Q: What is the target, and where does the binder sit?

A: It is a co-chaperone DjlA N-terminal domain-containing protein from unclassified Quinella, possibly just one domain of it. An 88-residue minibinder lies against helices and loops that mix acidic and hydrophobic side chains. All structures and outcomes here are computed predictions, not measurements.

Q: The target sequence is: MFIAGLSKEQQEKFLNLAYTMVYADGRLDEREQLLFTGYSVEVDPSIDMTQVHAVDYAETLAAFDECSVADKQKIFFELYAIALVDESYPESEKVLVELAKERFQISDDKMAAMRAAFENFCDAYKKLVKVVVE

The starting binder, our first template, is: MSKRERYLVSFLEENPGMSSDSLIQNVVLKAAAKRRRREANGEEDEDEDDEDSLLAYDANGNPLSAQEQVDLARKAYEIYMREKAKNQ

The two are predicted to dock like this:
Amino acid sequence: MFIAGLSKEQQEKFLNLAYTMVYADGRLDEREQLLFTGYSVEVDPSIDMTQVHAVDYAETLAAFDECSVADKQKIFFELYAIALVDESYPESEKVLVELAKERFQISDDKMAAMRAAFENFCDAYKKLVKVVVE
Amino acid sequence: MSKRERYLVSFLEENPGMSSDSLIQNVVLKAAAKRRRREANGEEDEDEDDEDSLLAYDANGNPLSAQEQVDLARKAYEIYMREKAKNQ
């Protein structure tokens, strides 16, 4: 998780962006709930996870305009990782990722490198699980 | 102007100051939520003519692609801004 280094206020905004991406009918499926459980371990412990809610995604992205390039890349990757693992809503999540890519000025090359590195990480984890469990 | 375009122009009139990116996110999220509800409940309990169905499905009931939804939102935004400029 790359969000641990952000301020509490930035972490709250990120959580609302992530929620807005996966929001459907006000319910999170089991996989999405596990995602937010993971975030709760990494963010400021004073954050009340029950207050996470849907927001205007584009306006909330603008709150990060003054962040460093490195922090924007961390936020973008965490949003992109949601879209990469969620096979249920690839179309809407793809559009939201493209809005973040444009706002944070993430190049096509950087985005492709993040995806390739993430896929390699996931493949390595699957191999480790196989060795341990089988 | 299509029925979908007229709906989105009206939506913009009710939400003054909304950016084109905010409209795009609203369109794709509303369509995704409608598809999730329909898939969970089957099609027999859904009103195919409701406003969210206009964003999620074409006239034949086929899903609109995300690119079609983005293109729809951009076109509606252009129409709204052009009409707004004419009324100055």

Each step alters the template, the best binder so far. What does p.Asn26Ser do?

A: Binder Asn26, in helix 2, has no lasting target contact. Predicted binding stays about the same, so the template stands. Serine finds no partner either, which probably explains the indifference.

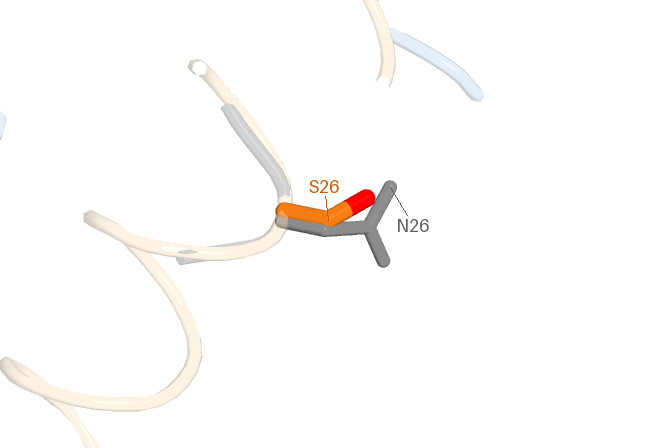
Close-up of p.Asn26Ser, with the old side chain gray and the new orange; target residues, blue in other close-ups, are too distant to appear. The close-ups each come from a single predicted structure, whose polar contacts are dashed; the text goes by what most predictions agree on, which may be fewer bonds.

Q: What about p.Gln25Arg?

A: Binder Gln25, in helix 2, rests on target Asp56 and Tyr57, hydrogen bonding to Asp56 and the backbone of Tyr57 and Ala58. The substitution is predicted to destabilize the complex greatly. No reliable pose emerges; arginine may be too long for this spot.

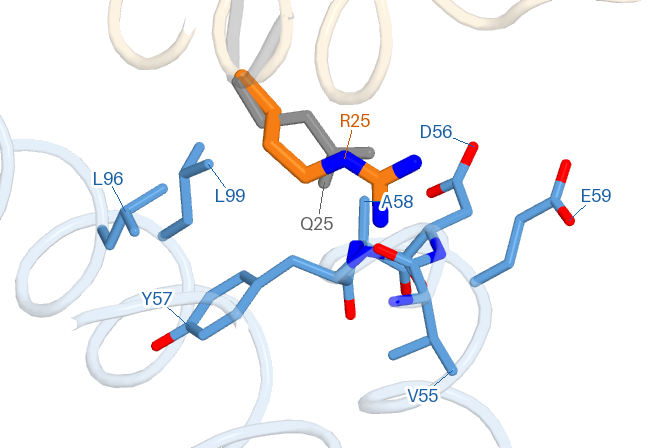
p.Gln25Arg overlaid on the template's pose, near target Asp56, Tyr57 and Ala58.

Q: And p.Gln25Val/p.Ala33Arg?

A: Gln25 holds those hydrogen bonds, while binder Ala33, further along helix 2, grazes target Asp25. The pair is predicted to boost binding and becomes the template. Val25 nestles against target Tyr57 and Leu96, and Arg33 meets target Tyr23 through packing and a backbone hydrogen bond. Hydrophobic contact, added reach or both could be responsible.

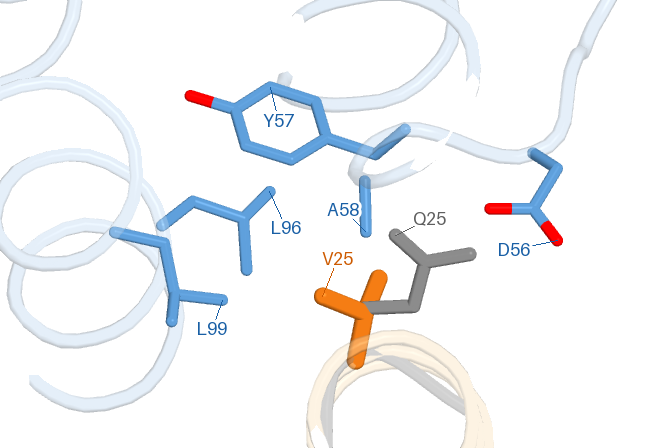
p.Gln25Val beside target Asp56, Tyr57 and Leu96.

Q: How does p.Val25Gly/p.Arg33Leu fare?

A: It replaces the binder side chains touching target Tyr57, Leu96 and Tyr23. This step is predicted to diminish binding sharply, leaving no dependable pose. Glycine offers no packing and tends to loosen helices, while leucine lacks arginine's charge, so either might be at fault.

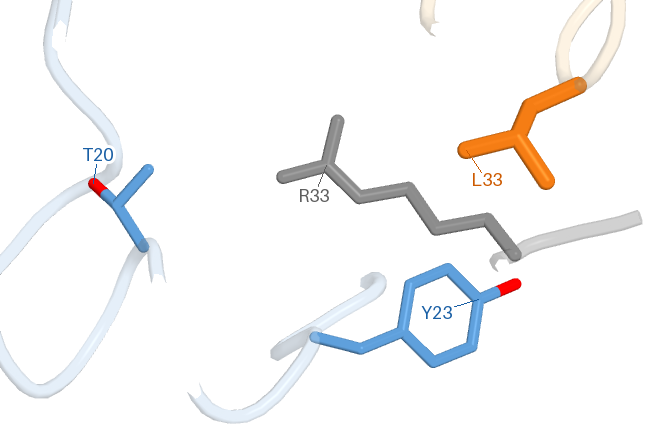
p.Arg33Leu overlaid on the template's pose, near target Thr20 and Tyr23.

Q: What happens with p.Arg36Tyr/p.Ala66Lys?

A: Binder Arg36, in helix 2, forms salt bridges with target Asp29 and Glu32, bonds to the Val22 and Tyr23 backbone, and touches Tyr89. Binder Ala66, in helix 4, contacts target Glu91. Together the substitutions are predicted to destabilize the complex severely. The binder has no clear placement, perhaps through lost charge pairing or crowding by lysine.

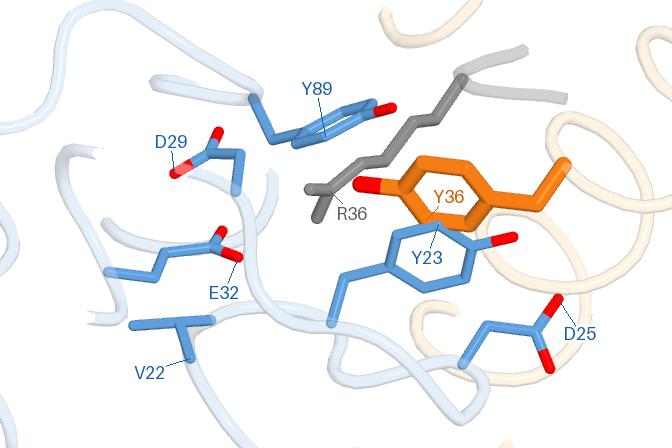
p.Arg36Tyr overlaid on the template's pose, near target Asp29, Glu32 and Tyr89.

Q: And p.Arg35Ile?

A: Binder Arg35, in helix 2, makes no persistent target contact. Modelled binding is essentially unchanged, and the template is kept. Isoleucine also stays clear, suggesting this position contributes little to the interface.

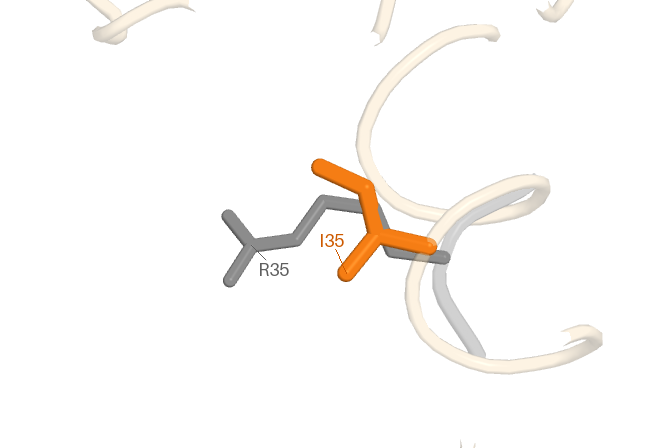
p.Arg35Ile, with no target residue near enough to draw.

Q: What does p.Ala66Ser do?

A: Binder Ala66 leans on target Glu91 and makes a backbone hydrogen bond to it. Serine is predicted to stabilize the complex and is carried forward. It keeps those contacts, while binder Arg33 gains hydrogen bonds to the backbone of target Thr20 and Tyr23. A small hydroxyl may suit this polar spot, but the local contacts don't explain the gain.

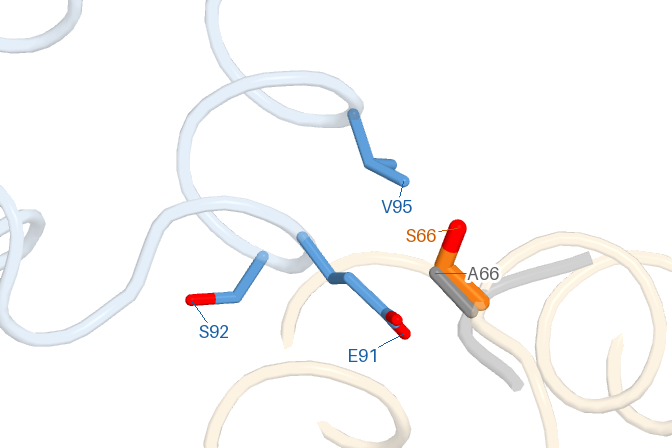
p.Ala66Ser beside target Glu91, Ser92 and Val95.

Q: How about p.Ser22Arg?

A: Binder Ser22, in helix 2, hydrogen bonds to target Asp56. Arginine here is predicted to diminish binding greatly. It forms a salt bridge with Asp56, but binder Leu29, Ala32 and Arg33 lose contacts with target Leu96, Tyr89 and Thr20, respectively. Accommodating the longer side chain may displace the helix.

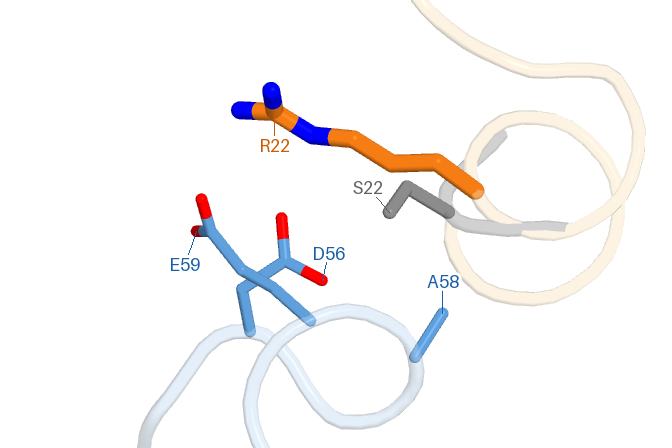
p.Ser22Arg beside target Asp56, Ala58 and Glu59.

Q: And p.Leu29Asp/p.Ser66Asn?

A: Binder Leu29, in helix 2, lies against target Leu96, and binder Ser66 against target Glu91. This step is predicted to destabilize the complex heavily, with no trustworthy pose. A charge beside leucine is plausibly costly, though asparagine's share cannot be separated.

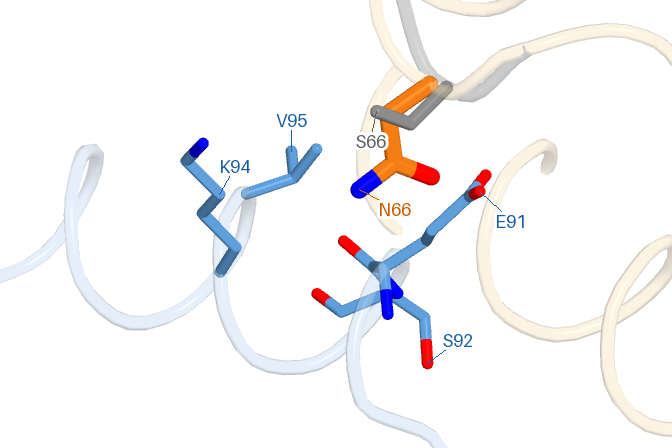
p.Ser66Asn overlaid on the template's pose, near target Glu91, Ser92 and Val95.

Q: What comes of p.Asp21Leu?

A: Binder Asp21, in helix 2, touches target Leu99. The substitution is predicted to diminish binding steeply. Leucine reaches target Ala58 as well as Leu99, yet the helix again loses contacts with Leu96, Tyr89 and Thr20. Extra local packing may pull it out of line.

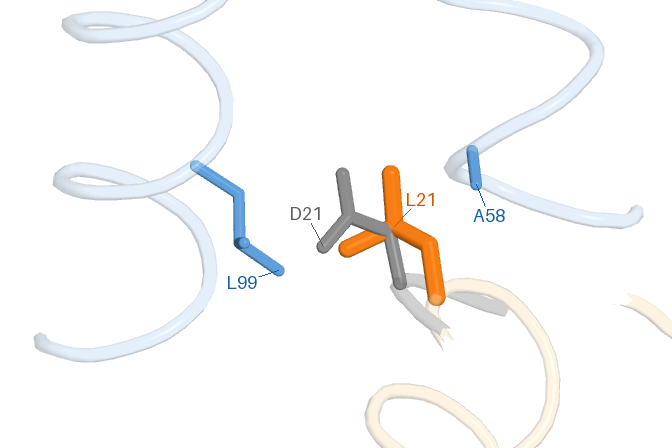
p.Asp21Leu beside target Ala58 and Leu99.

Q: And p.Ala32Arg?

A: Binder Ala32, in helix 2, sits against target Tyr89. This step is predicted to boost binding, giving a new template. Arg32 touches target Ala24 and Tyr89 and hydrogen bonds to Ser92 and the backbone of Thr20, Met21 and Tyr23. Its guanidinium group probably satisfies backbone carbonyls beyond alanine's reach, outweighing the packing that binder Val28 and Leu29 lose with target Val95 and Leu96.

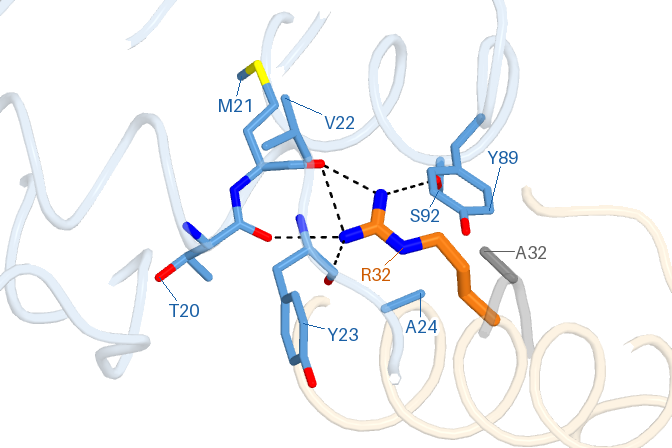
p.Ala32Arg among target Thr20, Met21, Tyr23, Tyr89 and Ser92.

Q: What about p.Val25Trp/p.Arg32Met?

A: Binder Val25 touches target Tyr57, and Arg32 holds the network just described. The pair is predicted to destabilize the complex drastically, and no convincing pose appears. Methionine's side chain cannot donate those hydrogen bonds, and tryptophan may not fit; either could account for it.

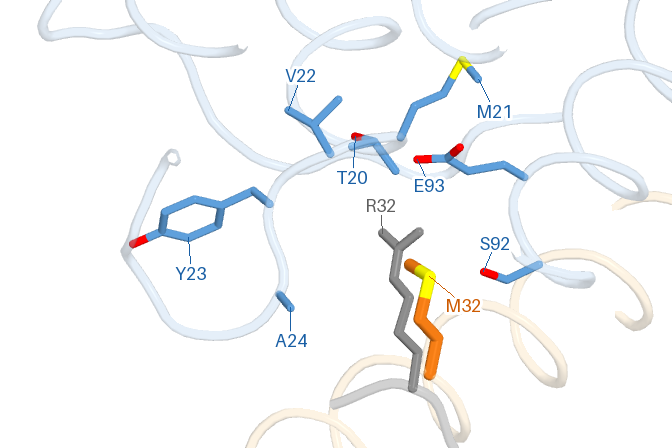
p.Arg32Met among target Thr20, Met21, Tyr23 and Ser92.

Q: How does p.Asp21Phe fare?

A: Binder Asp21 rests on target Leu99, near the similarly charged Glu102. Phenylalanine is predicted to diminish binding greatly, leaving the pose uncertain. As with leucine, a larger hydrophobic group seems unwelcome, even though it removes a possible repulsion.

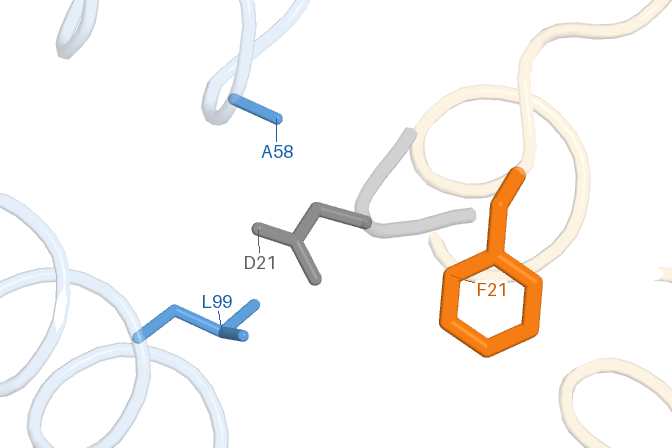
p.Asp21Phe overlaid on the template's pose, near target Ala58 and Leu99.

Q: And p.Arg33Trp?

A: Binder Arg33 now lies along target Ala24 and Asp25. The substitution is predicted to destabilize the complex. Tryptophan keeps both contacts, but binder Arg36 and Arg37 stop packing against Asp25. A flexible, positive side chain probably suits this acidic loop better.

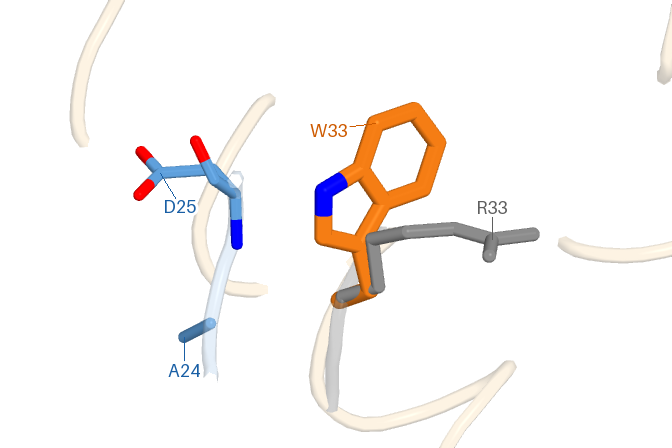
p.Arg33Trp beside target Ala24 and Asp25.

Q: What does p.Val25Tyr do?

A: Binder Val25 contacts target Tyr57. Tyrosine in its place is predicted to diminish binding severely. There is no reliable pose, and the ring is probably too big for the space.

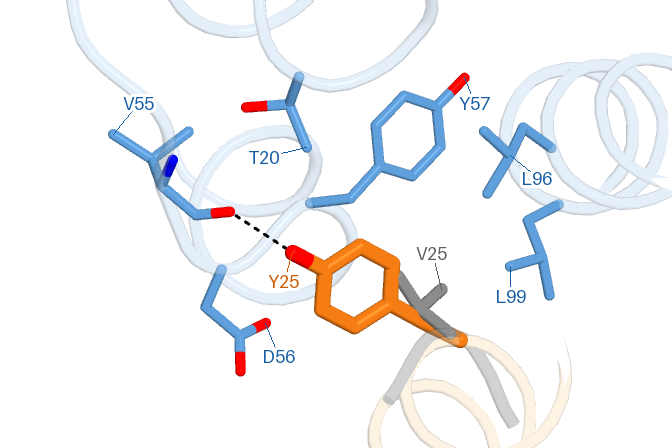
p.Val25Tyr among target Tyr57, Leu96 and Leu99.

Q: What about p.Ser22Arg/p.Val70Tyr?

A: Binder Ser22 bonds to target Asp56, and binder Val70, in helix 4, meets target Val95. The combination is predicted to destabilize the complex. Arg22 forms salt bridges with target Asp56 and Glu59, while Tyr70 only brushes Val95. Bulk at either position may outweigh the new charge pairing.

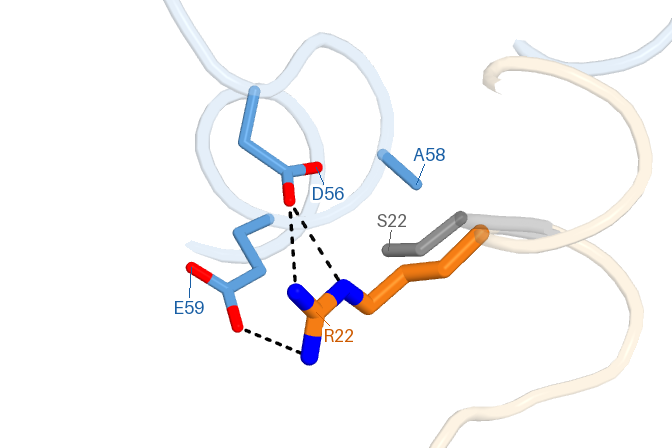
p.Ser22Arg near target Asp56, Ala58 and Glu59.

Q: And p.Val70Asp?

A: Binder Val70 makes hydrophobic contact with target Val95. Aspartate is predicted to diminish binding sharply. It finds no stable partner, probably because a carboxylate prefers water to a valine surface.

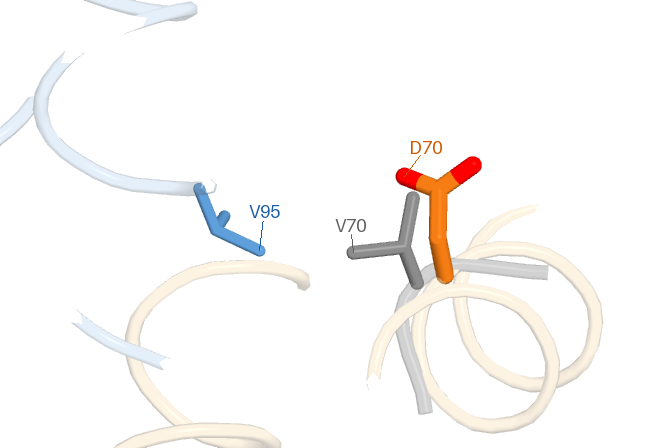
p.Val70Asp near target Val95.

Q: How about p.Val25Leu?

A: Binder Val25 still rests on target Tyr57. Leucine is predicted to destabilize the complex greatly, with no well-defined pose. Hydrophobicity alone appears insufficient, and valine's compact shape may be what fits.

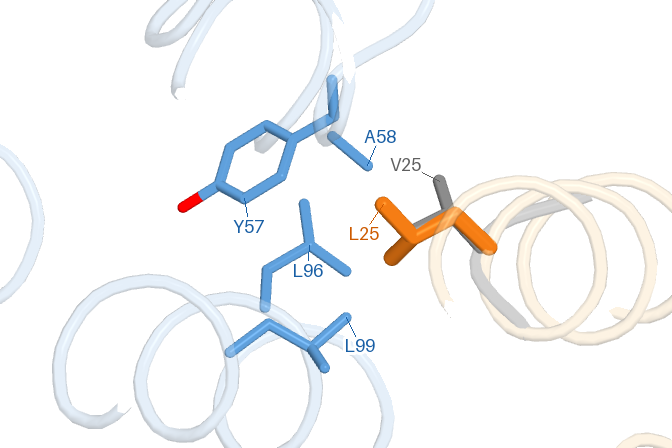
p.Val25Leu among target Tyr57, Ala58, Leu96 and Leu99.

Q: Which design is best overall?

A: The one carrying p.Gln25Val/p.Ala32Arg/p.Ala33Arg/p.Ala66Ser, a combination predicted to boost binding greatly over the start.

Its sequence is: MSKRERYLVSFLEENPGMSSDSLIVNVVLKARRKRRRREANGEEDEDEDDEDSLLAYDANGNPLSSQEQVDLARKAYEIYMREKAKNQ

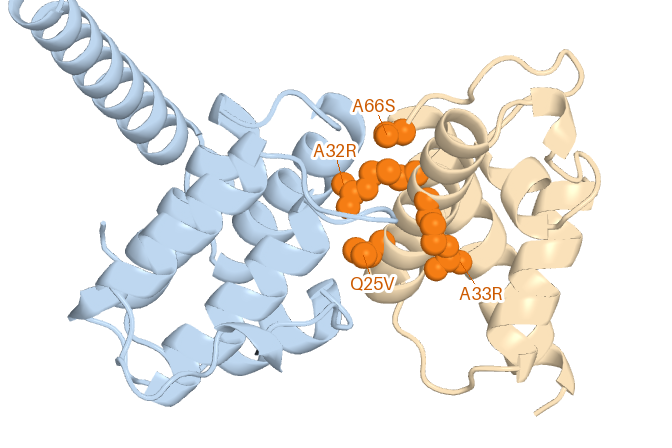
The final complex, with the target pale blue, the binder pale orange and side chains that differ from the start as orange spheres.

Q: What does this target want from a binder?

A: On binder helix 2, the predictions favor Arg32 reaching the target backbone around Thr20 to Tyr23, with Arg33, Arg36 and Arg37 along the loop bearing target Asp25. They also favor compact Val25 against target Tyr57, and short, polar Asp21 and Ser22 by target Leu99 and Asp56. On helix 4, small Ser66 suits target Glu91 and Ser92, and hydrophobic Val70 suits target Val95.

They disfavor larger hydrophobic residues at binder positions 21 and 25, arginine at 22 or 25, tryptophan at 33 and aspartate at 70. A new salt bridge or packing contact is no assurance of better predicted binding when the rest of the helix loses its fit.